Fitting a helical minibinder to a helix of TolA

An exposed helix poses an awkward chemical problem, because it offers a long, narrow surface with no deep pocket to fill. At this site on the TolA protein of Capnocytophaga, a few nonpolar side chains lie among amides and charged groups that water already solvates well. A binder has to cover the former without stranding the latter.

The target sequence was: MKLHTLTLFAGLFVAQVSFAQVDEMGTMTDTTTPVVAPAPVEATQAQSQAELKAQKEQLKAQQKLQKEQEKAVKAEQKAAKEQEKAAKEQQKAAARAKKNQERLSKANSEVSKIEAKITKAKTDLAKEQNKYNLKKAKGALSPQDDAKFKGRILNKEQKINSLNLDLIKAKEKVNKYQMAT

The starting minibinder, 65 residues long, was: DRELRRLRRRFDRTDPRFPRQFDRYADRIGQGDGRAARRFDRAEVLNYRFQAQFRAEYARAAAAQ

Predicted structure:
């Protein structure tokens, strides 16, 4: 019944309580009270004074109600503005969280890609080393070919070293984005 | 991080020189240049030491992560 008071948003309290109460009291009747007809001439002057006083009190009550309504409207506008500000802040926070989650997902994918490259590079190095060792044991390498093999093996070792550095940097990104959540 | 940046700078400064050196010396060795063979042997020793040191420093830096 009074569900809006339950929600503590008293912004609608004015519409339910104050105004209905005024309608129910005889003071809001249009001063059409039929007092005039039964009075003698002297009573007619007293009735006119009573009507004027009643009209004055009714105006005063209306002004007080209007002031209360204006105060309630201002309070509701302030609450609505604060709610809009809070909603915008929440929306900004959600957007930042979503963007960070996308960055984290991308960073994890980069780590996996680099790990795959390292595995392939280690396999390539092992194959070249085995090929070199076999040919060297057979005496099938000229001095030039021996030097070129060693150069190729060096390049493969250096690739693995570079990938290991890249892997550490990529894992630091994952940790950075995990800490930001 | 500071250790990894230091290691990376050292790697970048040193790494490109050894492959180019080996390739040049290999061609001259094929032509019978004994001076190139001696320079190749020296470069091979230096490269071996660099790679061993790099692996040790990398293992230390990776363990600190």
């Amino acid at each position: 019944m009074k569900l809006h008071t339950l929600t503590l948003f008293a912004g609608l309290f004015v519409a339910q309580v104050s105004f209905a109460q005024v309608d129910e009291m005889g003071t809001m009747t249009d001063t059409t009270t039929p007092v005039v007809a039964p009075a003698p001439v002297e009573a007619t002057q007293a009735q006119s004074q009573a009507e004027l006083k009643a009209q004055k009190e009714q105006l005063k009550a209306q002004q007080k109600l209007q002031k209360e309504q204006e105060k309630a409207v201002k309070a509701e506008q302030k609450a609505a503005k604060e709610q809009e500000k809070a909603a915008k802040e929440q929306q900004k926070a959600a957007a930042r969280a979503k963007k960070n989650q996308e960055r984290l997902s991308k960073a994890n994918s980069e780590v996996s890609k680099i790990e795959a490259k390292i595995t392939k590079a280690k396999t390539d190095l092992a194959k070249e080393q085995n090929k070199y060792n076999l040919k060297k044991a057979k005496g099938a390498l000229s001095p030039q070919d021996d030097a070129k093999f060693k150069g190729r093996i060096l390049n493969k070792e250096q690739k693995i070293n570079s990938l290991n550095l890249d892997l550490i940097k990529a894992k630091e990104k994952v940790n950075k984005y995990q800490m930001a959540t | 991080d500071r250790e990894l940046r230091r290691l990376r700078r050292r790697f970048d400064r040193t790494d490109p020189r050894f492959p180019r050196q080996f390739d040049r010396y290999a061609d001259r060795i094929g032509q019978g240049d004994g001076r190139a063979a001696r320079r190749f042997d020296r470069a091979e020793v230096l490269n071996y030491r660099f790679q061993a040191q790099f692996r040790a420093e990398y293992a230390r830096a990776a363990a600190a992560q």

All structures and binding outcomes here were computed, and none has experimental support.

Two binder helices ran along the target from P143 to E172. At one end, binder A26, I29 and F40 gathered around target P143 and A147 and the nearby lysines. In the middle, binder F22 met target G151 and L154, while binder D15 and Q51 bonded to target Q158 and N161. At the far end, binder F54 and Y58 covered target L165 and I168. Each variant was compared with the reference, the best design up to that point.

The first variant carried F40D, in the second helix, and the prediction was a large loss of binding. The phenylalanine had rested against target A147 and K150, whereas with aspartate the binder could not be placed reliably on the target. An alanine methyl group and the hydrocarbon stem of a lysine suit an aromatic ring. A short carboxylate probably could not cover that surface, even with a positive charge nearby.

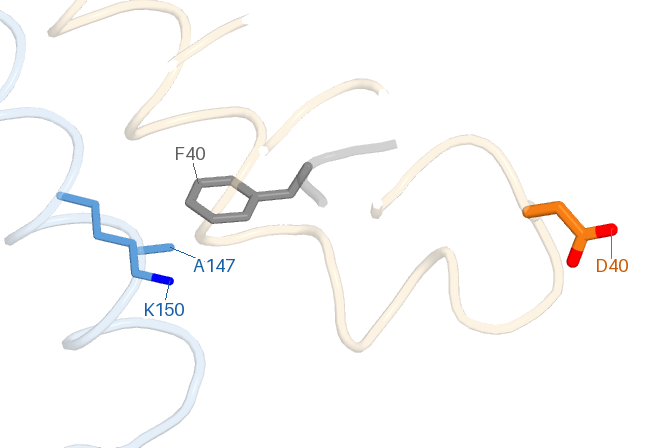
F40D is laid onto the earlier design's pose beside target A147 and K150, with the old side chain in gray, the new one in orange and target residues in blue. Throughout, dashed lines are the polar contacts of just the one model drawn; some don't hold up in repeat predictions, and the text doesn't count them.

With Q51A, in the second helix, the predicted hold on the target was essentially unchanged. Glutamine had formed a hydrogen bond to target N161, which alanine only grazed, and binder D15 also lost its packing against target Q158. An exposed hydrogen bond often earns little, since both partners can bond to water instead, and that may have applied here. Q51 was kept.

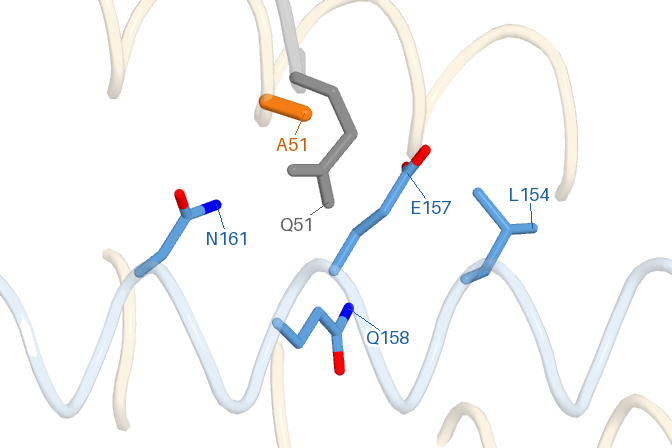
Q51A is shown with target L154, E157, Q158 and N161.

After G30Q, in the first helix, the modelled interface was plausibly less stable. Glycine had made only glancing contact with target Q144, and the glutamine variant gave no dependable bound arrangement. A longer side chain may have been hard to accommodate at this edge of the site, but there were no new contacts from which to confirm that.

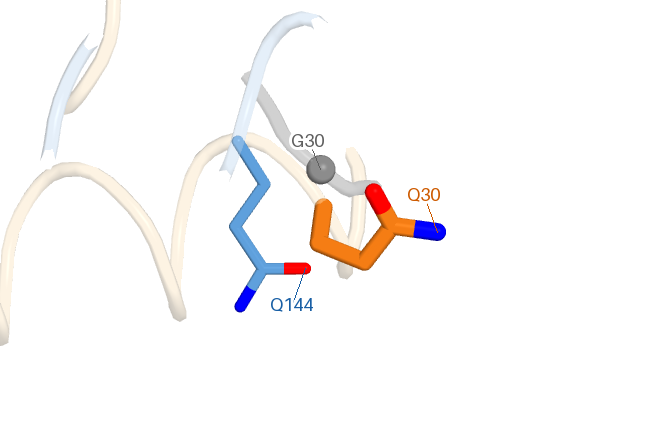
G30Q is shown beside target Q144.

Carrying I29V, one position earlier, the binder was predicted to interact with the target about as well as the reference did. Both side chains lay against target P143. Valine is also nonpolar and branched, and although it is a carbon smaller, it apparently covered the proline ring adequately. The starting design remained the reference.

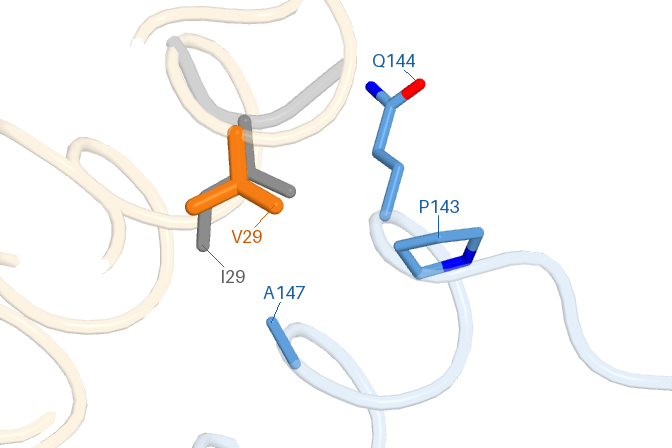
I29V is shown with target P143, Q144 and A147.

For D15N, midway along the first helix, the computed result was a large gain in binding. Like aspartate, asparagine lay against target Q158 and hydrogen-bonded to it, so the contact changes were elsewhere. Binder R8 gained a hydrogen bond to target S162, binder Y48 gained one to target E157, and binder E44 settled against target L154. Binder F11 drew away from target Q158 and N161, as did binder F54 from N161.

A neutral amide costs less to remove from water than a carboxylate does, and the target glutamine offered no opposite charge in compensation. That difference may have let the helices seat better. The D15N variant became the reference.

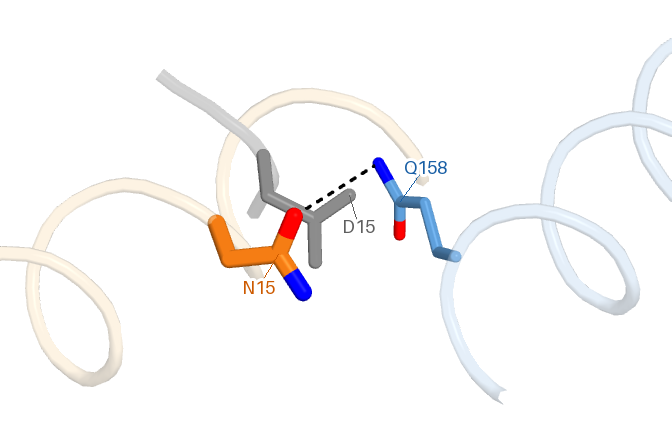
D15N is shown beside target Q158.

With F54V, in the second helix, the binder's expected grip stayed about the same. The ring had covered target L165, while valine scarcely reached L165 or N161. Binder L4 and L7 picked up packing against target I168 and L165 respectively, although binder Y48 lost contact with target E157 and binder D1 approached the like charge of target E172. The leucines may have made up for the missing ring. F54 was retained.

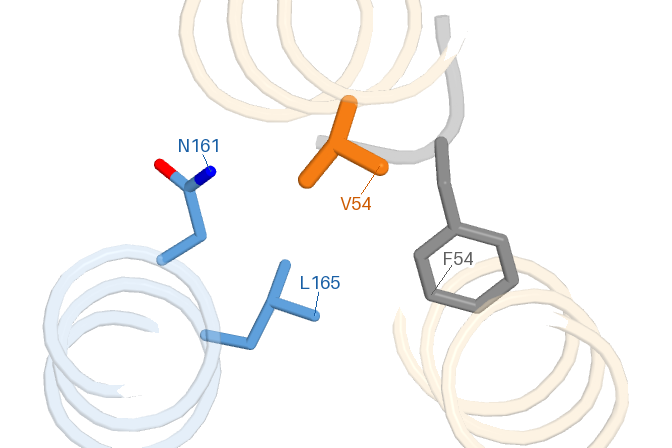
F54V is shown with target N161 and L165.

G30D left the modelled interface plausibly less stable. Aspartate pressed against target Q144, which glycine had only brushed, and no other contact changed. The contacts did not explain the decline, though partly shielding a charge without giving it a bonding partner could have contributed.

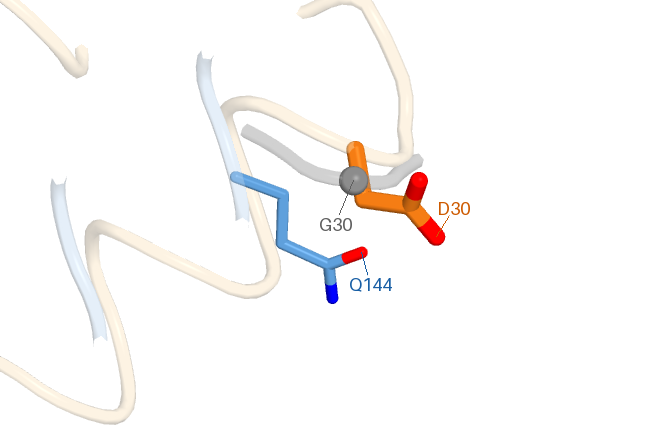
G30D is shown beside target Q144.

With A26L in its first helix, the binder formed a weaker predicted interaction than the reference. Leucine touched target A147 and K148 just as alanine had, but binder F22 lost its contact with target G151, and binder D27 lost its salt bridge to target K148. Losses on both sides of the mutation suggested that the larger side chain wedged the helices apart. Where backbones approach closely, a methyl group can be all that fits.

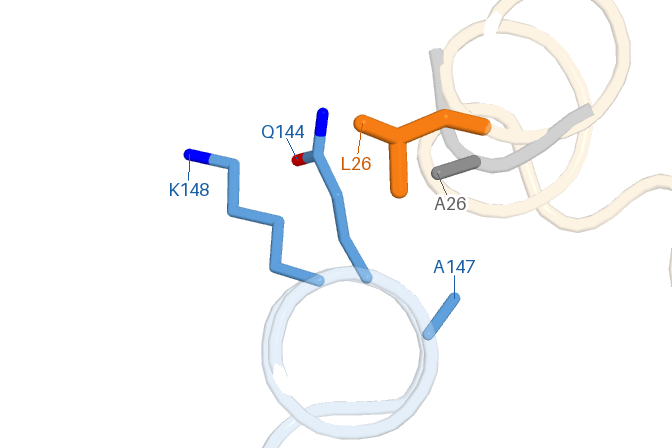
A26L is shown with target Q144, A147 and K148.

The prediction for R55I, in the second helix, was a gain in binding. Arginine had hydrogen-bonded to target N161, whereas isoleucine nestled against both N161 and L165. The bond from binder Q51 to target N161 also disappeared. Covering an exposed leucine with a compact nonpolar group was probably worth more than these polar links, in keeping with the tolerance of Q51A. The reference now carried D15N+R55I.

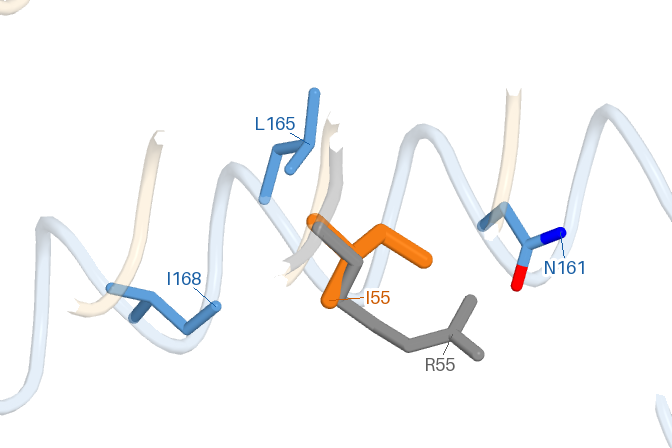
R55I is shown with target N161, L165 and I168.

With E44M, also in the second helix, the computed hold neither tightened nor loosened appreciably. Glutamate had leaned on target L154, and methionine leaned on target K150 instead. Binder N47 took up contact with L154 but gave up its hydrogen bond to target Q158, and binder F22 left target G151. The added hydrophobicity seemed only to redistribute contacts, and the mutation was not kept.

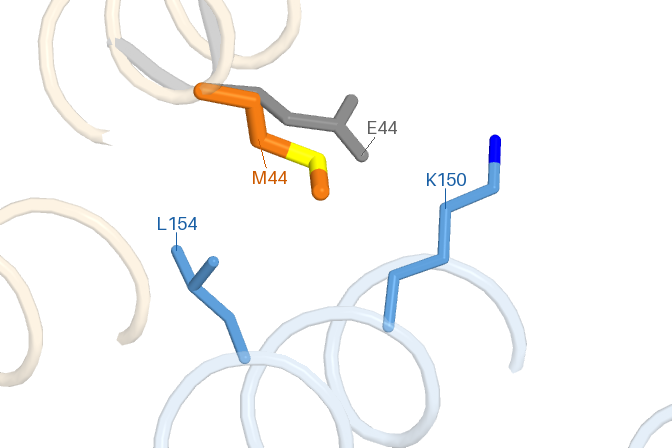
E44M is shown with target K150 and L154.

After P19N, in the first helix, the predicted interface was plausibly more stable. Proline had sat against target N155 and Q158, and asparagine instead hydrogen-bonded to Q158, while binder N15 lost its own bond to that residue. Binder F11 gained packing with target N161, as did binder F40 with target L154. Binder Q51 recovered its bond to N161, and binder F22 lost contact with target G151.

Either the new hydrogen bond or the removal of proline could have been responsible, since proline lacks a backbone amide hydrogen and tends to distort a helix. The reference became D15N+P19N+R55I.

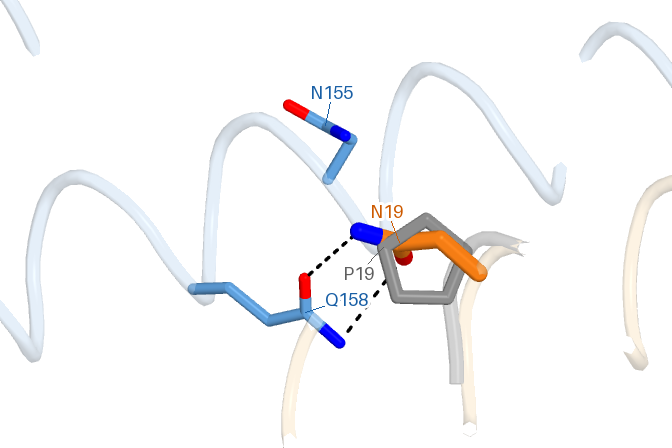
P19N is shown with target N155 and Q158.

Carrying D27Y in the first helix, the binder roughly matched the reference in predicted binding. Aspartate had made a hydrogen bond to target Q144 and a salt bridge to target K148. Tyrosine made neither and only skimmed Q144, although binder I29 gained contact with that glutamine. The polar pairings apparently contributed little or were easily compensated. D27 stayed.

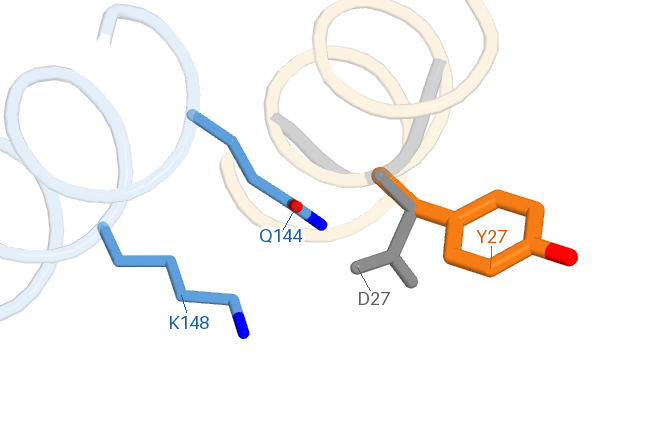
D27Y is shown with target Q144 and K148.

For N19Y, the prediction was no real change in binding. The hydrogen bond to target Q158 gave way to packing against target G151 and N155. Binder N15 gained a backbone-mediated hydrogen bond with Q158, and binder D23 formed a salt bridge with target K148. That such a different side chain served equally well suggested that the earlier gain came largely from removing proline. N19 remained in the reference.

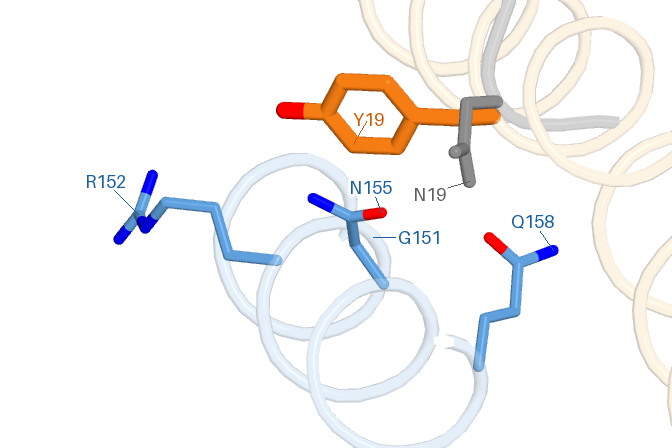
N19Y is shown with target G151, R152, N155 and Q158.

With G30D, now made in a reference that included P19N and R55I, the modelled hold was about unchanged. Where glycine had hardly met target Q144, aspartate both lay against it and hydrogen-bonded to it. Binder A26 and D27 gained backbone hydrogen bonds with Q144 as the earlier D27 bond was lost, and binder I29 moved into contact with it too. Better polar pairing may have offset the cost seen before, a reminder that a mutation's effect depends on its background. Glycine was kept.

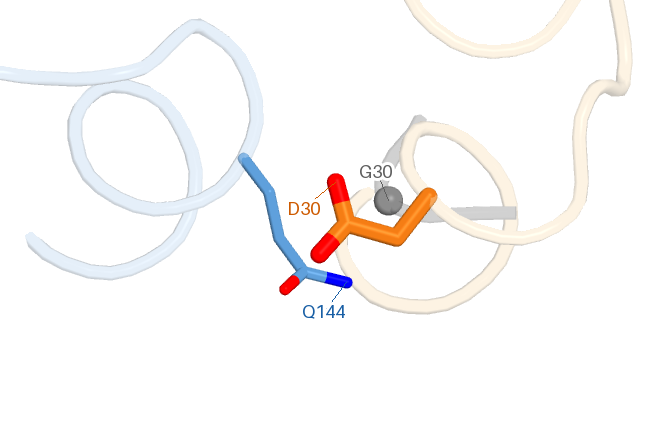
G30D is shown in the later background beside target Q144.

After Y48R, in the second helix, the computed interface was plausibly as stable as before. Tyrosine had contacted target L154 and E157 and hydrogen-bonded to the latter. Arginine kept the L154 contact and formed a salt bridge with E157, as its hydrocarbon stem and charged tip allow. Binder D41 paired with target K150, and binder I29 and Q51 gained packing with target Q144 and Q158 respectively. However, binder A26 lost contact with target K148, and binder D27 lost its bonds to Q144 and K148. The exchanges seemed to cancel, and Y48 stayed.

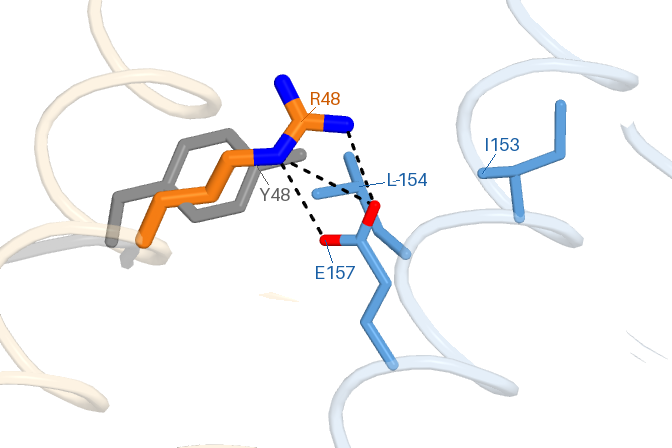
Y48R is shown with target I153, L154 and E157.

Carrying N19H, the binder was expected to engage the target about as strongly as the reference. Histidine rested on target N155, and the hydrogen bond to target Q158 was lost with nothing gained elsewhere. This strengthened the inference that position 19 benefited more from being free of proline than from any particular bond. The mutation was not carried forward.

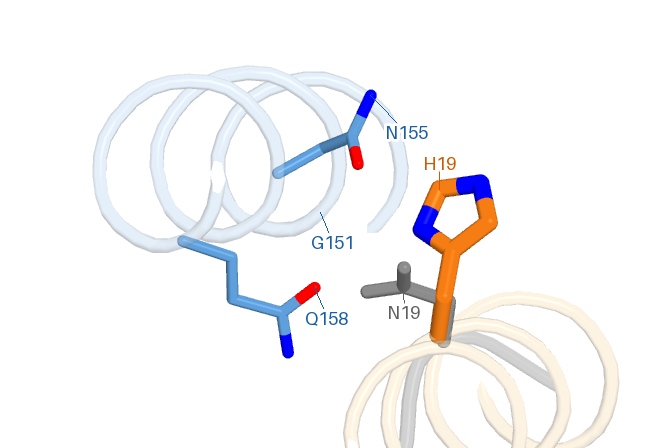
N19H is shown with target G151, N155 and Q158.

The computed result for N47L, in the second helix, was no clear change in binding. Asparagine had hydrogen-bonded to target Q158, while leucine fitted against target L154 and Q158. At this border between polar and nonpolar surface, either kind of contact appeared adequate, and N47 was retained.

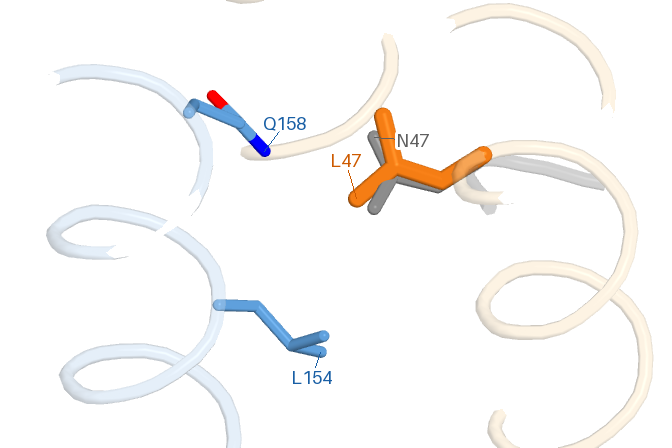
N47L is shown with target L154 and Q158.

The best design overall was D15N+P19N+R55I, which had a confidently modelled interface and far better predicted binding than the start. Its sequence was: DRELRRLRRRFDRTNPRFNRQFDRYADRIGQGDGRAARRFDRAEVLNYRFQAQFIAEYARAAAAQ

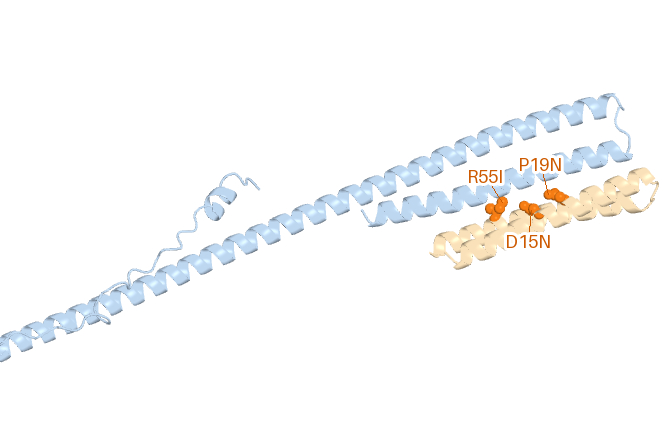
The whole final complex is shown with the target in pale blue, the binder in pale orange and the side chains that differ from the start as orange spheres.

Taken together, the predictions favored nonpolar cover along the length of the target helix. Binder F40 supplied an aromatic ring over target A147, K150 and L154, and binder I55 supplied a branched aliphatic group against target N161 and L165. Binder F11, F22 and Y58 added further cover, and binder R8 paired with target S162 and D166, although these positions were never varied. Opposite target Q158, the predictions favored a neutral amide at binder position 15 and a replacement for proline at 19, where asparagine, tyrosine and histidine served alike. Near target Q144 to K148 they favored keeping the binder small, with alanine at 26, and nothing tried improved on glycine at 30.

Binder positions 27, 29, 44, 47, 48, 51 and 54 each tolerated the replacement tried without benefiting from it. The choices to avoid, on these predictions, were aspartate at 15 or 40, proline at 19, a bulky residue at 26, arginine in place of isoleucine at 55, and glutamine or, depending on the background, aspartate at 30.